# Redesigning a minibinder against a Pseudomonas oxoacyl-reductase

The target was a putative oxoacyl-reductase from Pseudomonas, possibly a single domain of it: MVIPFDLESADPAQYHDLATMIERKVGRLDGLLHNASIIGPRTSVEHLPGEDFMQVMHVNVNATFMLTQALLPLLRRSTDASVAFTSSSVGRKGRAQWGAYGVSKFATEGLMQTLADELEGVTSVRANSINPGATRTGMRAQAYPDENPQNNPAPEDIMPVYLYLMGPDSKGINGQALNAQ

The starting design was a 64-residue minibinder: SEEEDIELLRRILPGLSREQLEEVLREMEEQAEDEDPDFPSFVEIYRLGGGNELPPFRWRRRRR

Predicted starting complex, target first:
């Protein structure tokens, strides 16, 4: 199920209402994919406006945290639930000119690992991260406008790794940082 | 009820028109009615206005 949501401006009551709506439609949740994020300005740490840093951290980290927290009760109803956090190579090794985005993806890895350790051995919920890699997307084109997009796989070409991570064949994988390619 | 669901969606998505909210509700109900006992219930939240890492995934191929 794909659901639109305002990650920039949603308040705590809206996260609760979202969880209520999902409960009304499905009753339990077997999987949650955090696929939404913003890249923000590609600039140096020194020149990144504070407002842009705060916005990127809010969408990529704070909203991801609040979504996960609100939906955990539904995920706990499953006999095997999978939470996937979209990471990046710049969330695993810092790179110049990746400012707030890189920092936000390190925080995403930290959130995933913290949650996975809490879930281990006491729930049927698992949490992992997945780095899509260089993929033919709108976000990639924004980051690298001079790149030939045909040099990268289409989203469909990396879909099998996502289906593996969200499906039963990855049962027992928890707290891992994965790559889609 | 449908009206209760629309009021709940209006609180979740205050920037959408009633017609847009009805479309979101239809899509959610269609996906929930696609009852394959061998296929898990997955949720993907996407950002209004774009900026997703990947296009929204289609977890199921069939419609009924």
């Amino acid at each position: 199920m794909v659901i639109p949501f305002d990650l920039e401006s949603a308040d705590p009551a809206q996260y609760h209402d979202l969880a209520t709506m999902i409960e009304r439609k499905v009753g339990r949740l077997d999987g949650l994919l955090h696929n939404a994020s913003i890249i923000g300005p590609r600039t140096s740490v020194e020149h990144l406006p504070g407002e842009d840093f705060m916005q990127v951290m809010h969408v990529n980290v704070n909203a991801t945290f609040m979504l996960t927290q609100a939906l955990l009760p539904l995920l706990r109803r499953s006999t095997d639930a999978s939470v996937a956090f979209t990471s990046s190579s710049v969330g695993r090794k810092g790179r110049a000119q990746w400012g707030a985005y890189g920092v936000s993806k390190f925080a995403t890895e930290g959130l995933m690992q913290t949650l996975a350790d809490e879930l281990e051995g006491v729930t049927s919920v698992r949490a992992n991260s997945i780095n899509p890699g260089a993929t033919r997307t709108g976000m990639r084109a924004q980051a690298y406008p001079d790149e030939n997009p045909q040099n990268n796989p289409a989203p469909e070409d990396i879909m099998p790794v996502y289906l593996y991570l969200m499906g039963p064949d990855s049962k027992g994988i928890n707290g891992q940082a994965l790559n889609a390619q | 009820s449908e009206e209760e669901d629309i009021e709940l969606l209006r609180r979740i998505l205050p920037g959408l028109s009633r017609e847009q909210l009805e479309e979101v509700l239809r899509e959610m109900e269609e996906q929930a009615e696609d009852e394959d006992p061998d296929f898990p219930s997955f949720v993907e939240i996407y950002r209004l206005g774009g900026g997703n890492e990947l296009p929204p995934f289609r977890w199921r191929r069939r419609r009924r």

The site had three parts. Two binder helices lay across the target's N-terminal strand and its helix around D17, M21 and K25. A binder strand, residues 42 to 47, ran between the target's M1–F5 and G31–L33 strands, hydrogen-bonding to both backbones. A long binder loop then passed target N35, S37 and K105 and reached a hydrophobic surface around M159, Y162 and M166.

All structures and outcomes here were computed, so each change in binding is a prediction and not a measurement.

## Round 1: N52I+E53V

Two loop residues became branched hydrophobic ones. Binder N52 had rested against target A36. Binder E53 had formed a salt bridge with target K105, hydrogen-bonded to S37, Y101 and the N35 backbone, and touched N35, T86 and M139.

The variant ranked lower than the start and was dropped. It could not be placed reliably on the target, so its contacts are unknown. Valine cannot make glutamate's polar side-chain interactions, a plausible cause, but N52I may also have contributed.

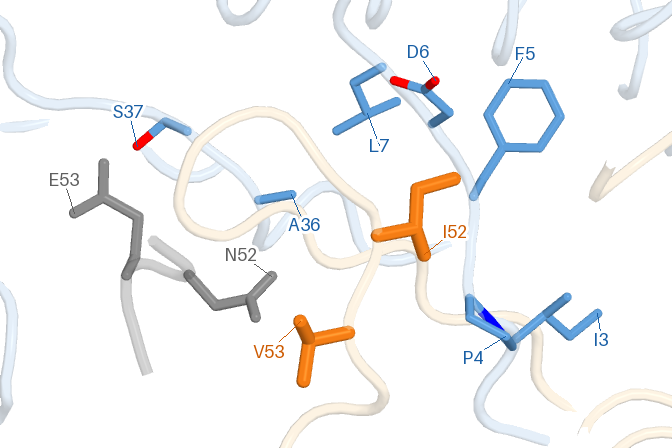
N52I+E53V is laid onto the earlier pose near target F5, L7, A36 and S37, with old side chains gray, new ones orange and target residues blue. The close-ups each come from a single predicted structure, whose polar contacts are dashed; some don't hold up in repeat predictions, and the text doesn't count them.

## Round 2: F42I

Binder F42, at the start of the strand, paired its backbone with target M1 and touched D30, G31 and M166.

F42I outperformed the start in silico and became the best design so far. Isoleucine kept the backbone pairing and the contacts with target G31 and M166, giving up D30. Nearby, binder S41 gained a hydrogen bond to the target's R28 backbone. A β-branched side chain favors strand geometry, and may also fit this spot more easily than a ring.

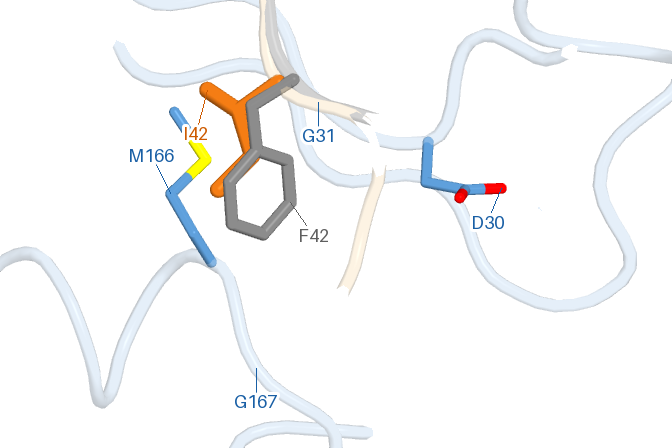
F42I is shown with target D30, G31, M166 and G167.

## Round 3: L25F

Binder L25, in the second helix, only grazed target K25.

With phenylalanine there, the ranking was essentially unchanged, and leucine stayed. The ring did lie against target K25, but binder E29 lost its packing against the same lysine. One contact seems to have been traded for another.

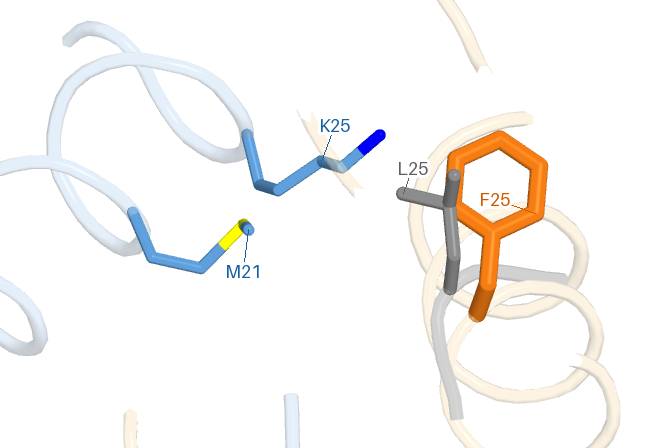
L25F is shown beside target M21 and K25.

## Round 4: Y46F+E53R

Binder Y46 touched target V2 and paired its backbone with I3 and F5. Binder E53 sat in its polar network with target S37, Y101 and K105.

This pair ranked far lower than the best design so far and was discarded. No dependable pose emerged. Arginine would put a larger, positive side chain where a carboxylate had met target K105, which looked more disruptive than removing a hydroxyl, though this round alone could not separate the two.

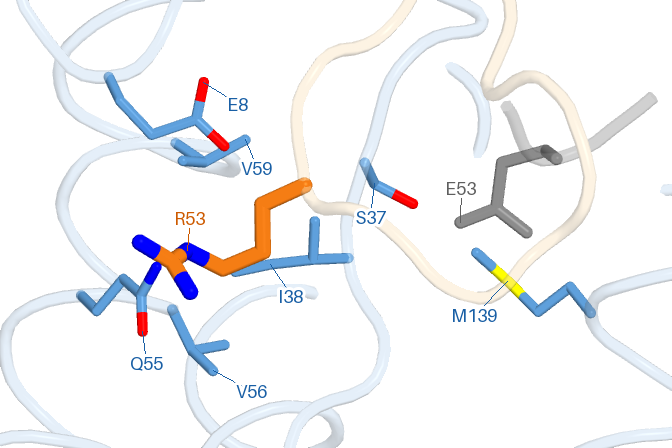
E53R is laid onto the earlier pose among target E8, S37, I38, V59 and M139.

## Round 5: I12E+Y46K

Binder I12, in the first helix, nestled among target F5, D17, L18 and M21. Binder Y46 again lay against target V2 while pairing with I3 and F5.

The replacements were predicted to destabilize the complex and were not kept. Lysine preserved the listed interactions of the tyrosine. Glutamate, however, lost target F5 and L18 and brought its charge close to D17, while binder E4 and D5 lost their salt bridges to target R24. An acid in a largely hydrophobic pocket beside an aspartate is the likelier problem.

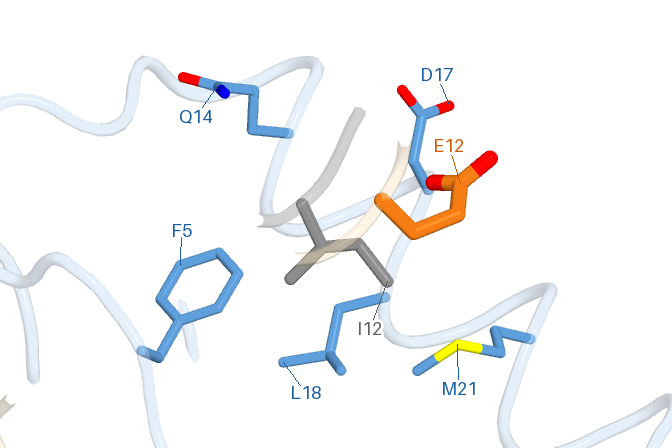
I12E is shown with target F5, Q14, D17, L18 and M21.

## Round 6: Y46F

This time binder Y46, with its contact to target V2 and its backbone pairing, was replaced alone.

The ranking held level, and tyrosine was retained. Phenylalanine made the same contacts, so the hydroxyl appeared dispensable. That pointed to E53R as the main cause of the large drop in round 4.

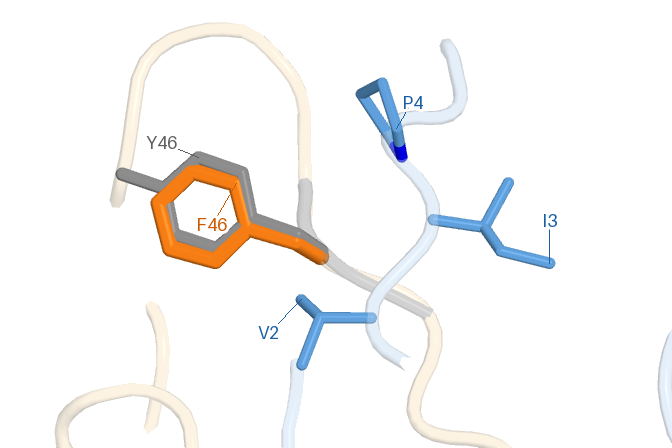
Y46F is shown against target V2, I3 and P4.

## Round 7: Q31M+L48A

Binder Q31 touched target M1 and hydrogen-bonded to the V2 backbone. Binder L48, just beyond the strand, covered target P4 and F5 and made a backbone bond with F5.

The variant underperformed in silico and was set aside. Methionine touched target M1 and V26 but could not supply the hydrogen bond. Alanine kept leucine's partners, with much less surface to offer them. The first helix also lost contacts with target D17, T20 and R24. Either replacement could have been responsible.

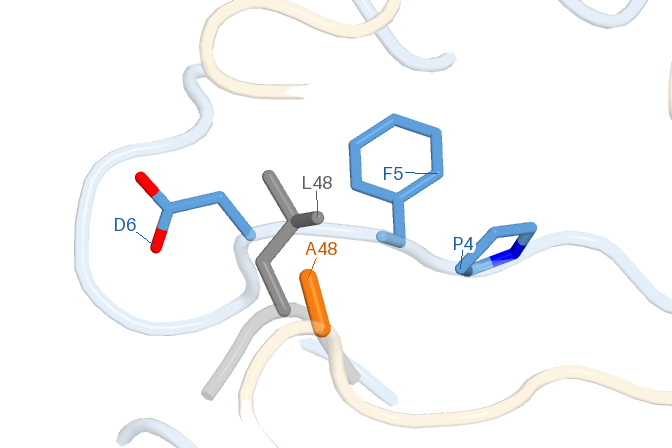
L48A is shown with target P4, F5 and D6.

## Round 8: S41R+R47N

Binder S41 made backbone bonds with target D30 and G31 and hydrogen-bonded to the R28 backbone. Binder R47 lay against target L7, E8 and I38, forming a salt bridge with E8.

Together the replacements ranked higher, giving a new best design so far. R41 kept the bonds to target D30 and G31, reached the V26 backbone with a hydrogen bond, and lay along R28 despite their like charges. N47 gave up the salt bridge but hydrogen-bonded to the target's L7 backbone. Either new bond might have helped secure an end of the strand.

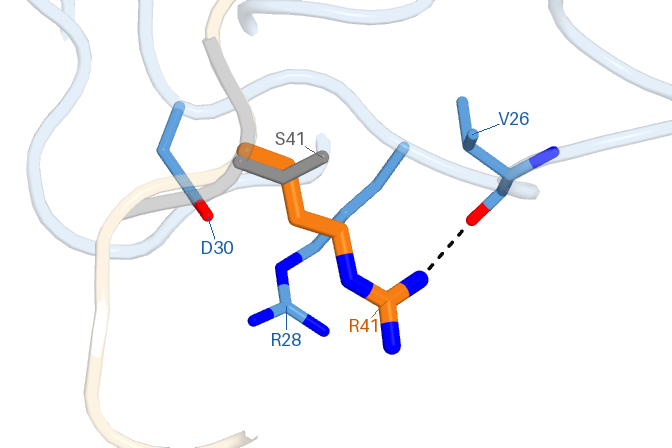
S41R is shown with target V26, R28 and D30.

## Round 9: N47R

Binder N47, which touched target L7 and bonded to its backbone, was returned to arginine.

The predicted effect was negligible, and asparagine stayed. Arginine recovered target I38 and the salt bridge with E8 at the expense of the L7 hydrogen bond. The two arrangements seemed interchangeable, suggesting that S41R had supplied most of the gain in round 8.

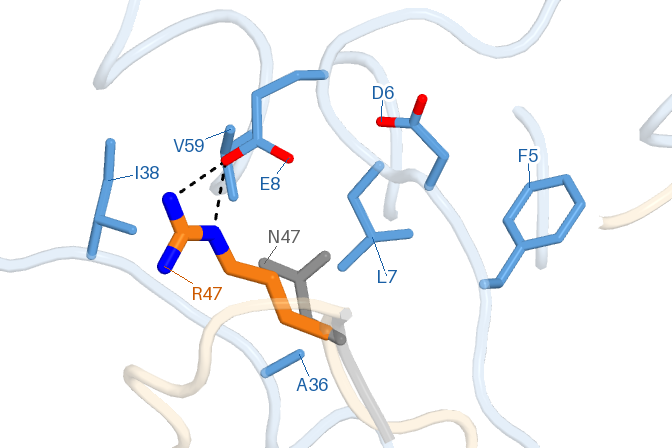
N47R is shown near target L7, E8, A36 and I38.

## Round 10: L48A

Binder L48, lying over target P4 and F5, was now shortened with no accompanying change.

L48A ranked lower, so leucine remained. Alanine kept the backbone bond and the contact with target F5 but no longer reached P4, and binder N47 lost its bond to target L7. Leucine's hydrophobic bulk probably helps hold this end of the strand, and its removal may account for some of the loss in round 7.

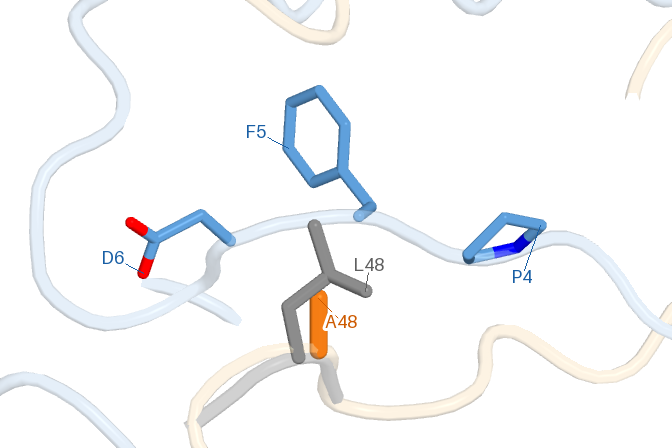
L48A is shown beside target P4, F5 and D6.

## Round 11: R41S+I42F

Both positions reverted to their starting residues. Binder R41 had reached target V26 and R28, while binder I42 had touched target G31 and M166.

The double reversion was predicted to destabilize the complex and was rejected. Serine kept only the backbone bonds to target D30 and G31, whereas phenylalanine had the same partners as isoleucine. The result agreed with rounds 2 and 8, without showing how the cost was divided.

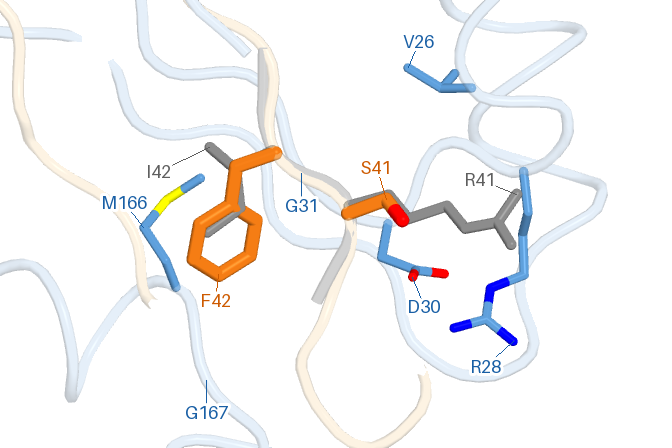
R41S+I42F is shown with target V26, R28, D30, G31 and M166.

## Round 12: L48N

Binder L48, over target P4 and F5, was exchanged for a polar residue of similar size.

Asparagine underperformed leucine in silico and was not adopted. It still touched both target residues and kept the backbone bond, although binder I45 lost target L7. Taken with L48A, this suggested that reaching the proline and phenylalanine is not enough, and that the side chain covering them should be nonpolar.

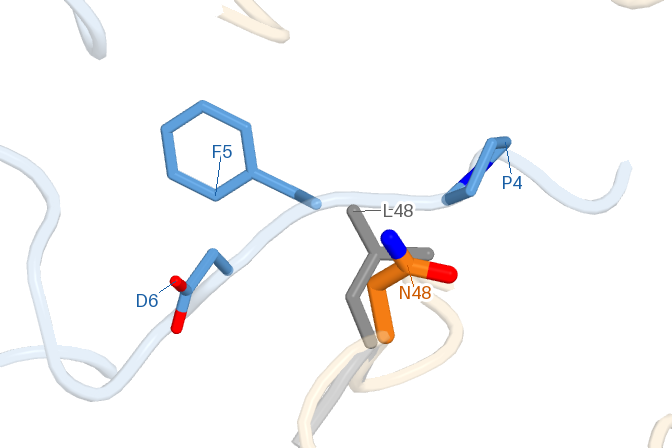
L48N is shown with target P4, F5 and D6.

## Round 13: I12G+L48I

Binder I12 filled the pocket formed by target F5, D17, L18 and M21, and binder L48 covered target P4 and F5.

The variant ranked far lower and went no further. I48 kept leucine's contacts and added target D6. G12 hardly reached the pocket, and neighboring binder residues lost interactions with target P4, Q14 and R24. Glycine both empties the pocket and tends to weaken a helix, making it the stronger suspect, though neither replacement was tested alone.

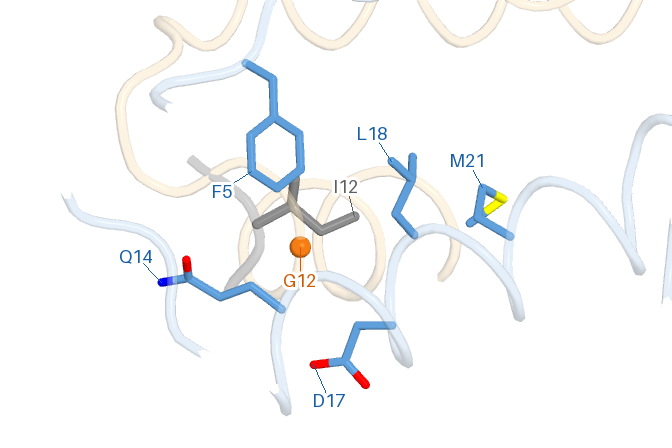
I12G is shown with target F5, Q14, D17, L18 and M21.

## Round 14: R41E

The charge was reversed at binder R41, which had bonded to the target's V26 backbone and lain close to R28.

The variant ranked about level with the best design so far, and arginine was kept. Glutamate preserved the backbone bonds to target D30 and G31 and rested against V26, with no salt bridge to R28. Neither the positive charge nor the V26 hydrogen bond seemed essential. What arginine and glutamate shared, and serine lacked, was enough length to reach V26.

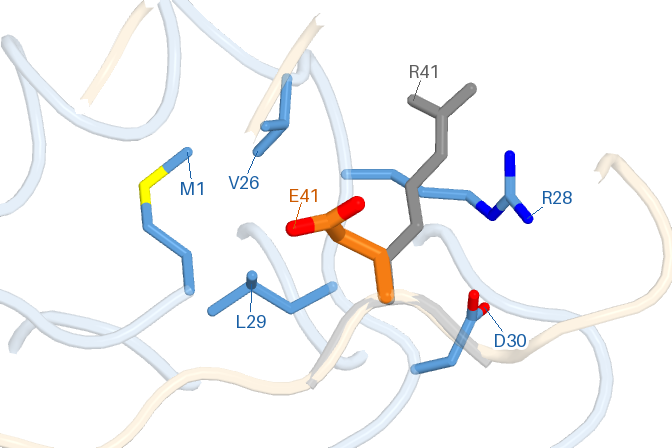
R41E is shown near target V26, R28, L29 and D30.

## Round 15: I12Q+E53M

Binder I12 occupied its pocket by target F5, L18 and M21, and binder E53 engaged target S37, Y101 and K105.

These replacements underperformed in silico and were left behind. Glutamine stayed against target F5, D17 and L18 and bonded to the D17 backbone, but lost M21. Methionine kept target N35, T86 and M139 while losing the salt bridge and the side-chain hydrogen bonds. Each position appeared to have received chemistry ill suited to its surroundings, and their separate costs are unknown.

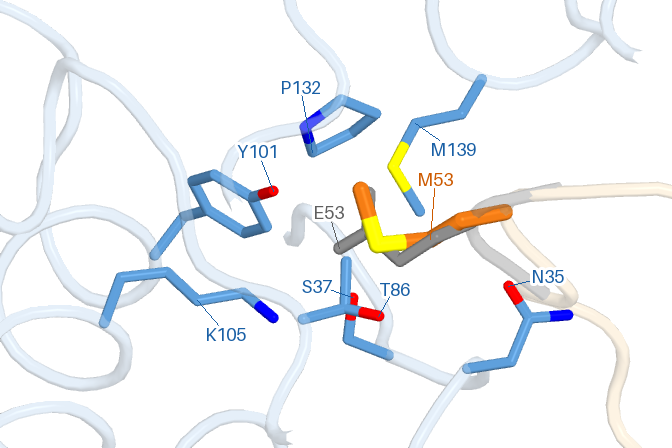
E53M is shown with target N35, S37, T86, Y101, K105 and M139.

## Round 16: Y46Q+F57Y

At this stage binder Y46 contributed only its backbone pairing with target I3 and F5. Binder F57 lay against target L33, M159 and Y162.

The pair was predicted to stabilize the complex and was carried forward. Glutamine kept the pairing, while Y57 touched only target M159. Binder N52 gained a backbone bond with target S37, but that bond had also appeared in lower-ranking variants. The contacts do not explain the gain, and neither replacement can be credited alone.

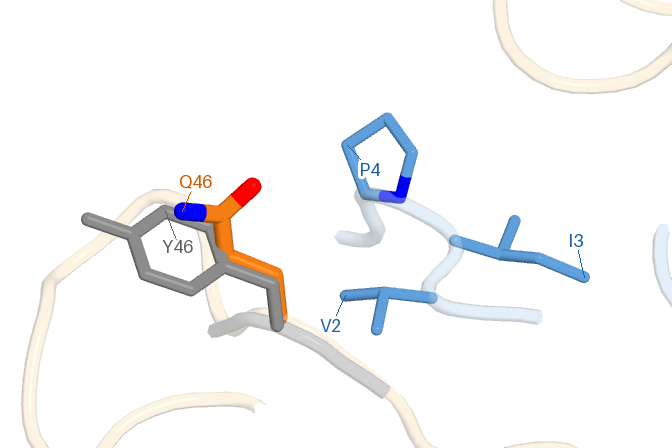
Y46Q is shown along target V2, I3 and P4.

## The final design

The best design overall carried S41R, F42I, Y46Q, R47N and F57Y: SEEEDIELLRRILPGLSREQLEEVLREMEEQAEDEDPDFPRIVEIQNLGGGNELPPYRWRRRRR

It ranked far higher than the start, and its interface was predicted with confidence.

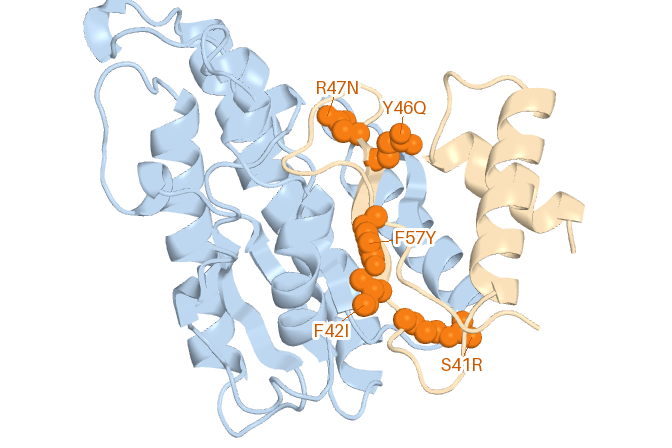
The final complex is shown with the target pale blue, the binder pale orange and the side chains that differ from the start as orange spheres.

## What this target wants from a binder

The predictions favor a strand paired with the target's M1–F5 and G31–L33 backbones and held at both ends. At its entry they favor a long side chain of either charge at binder position 41, and isoleucine over phenylalanine at 42. At its exit they favor leucine at 48, over target P4 and F5. Binder positions 25, 46 and 47 tolerated some change.

On either side, the models favor hydrophobic I12 in the target's F5, L18 and M21 pocket, and acidic E53 facing target K105, S37 and Y101. Every variant that altered either ranked lower, although always with a second replacement present. Binder V43, I45, L54 and W59 also made hydrophobic contacts in the final model but were never varied.

The predictions argue against a small or polar residue at binder position 48, glycine or a polar residue at 12, and a nonpolar or, above all, positive side chain at 53.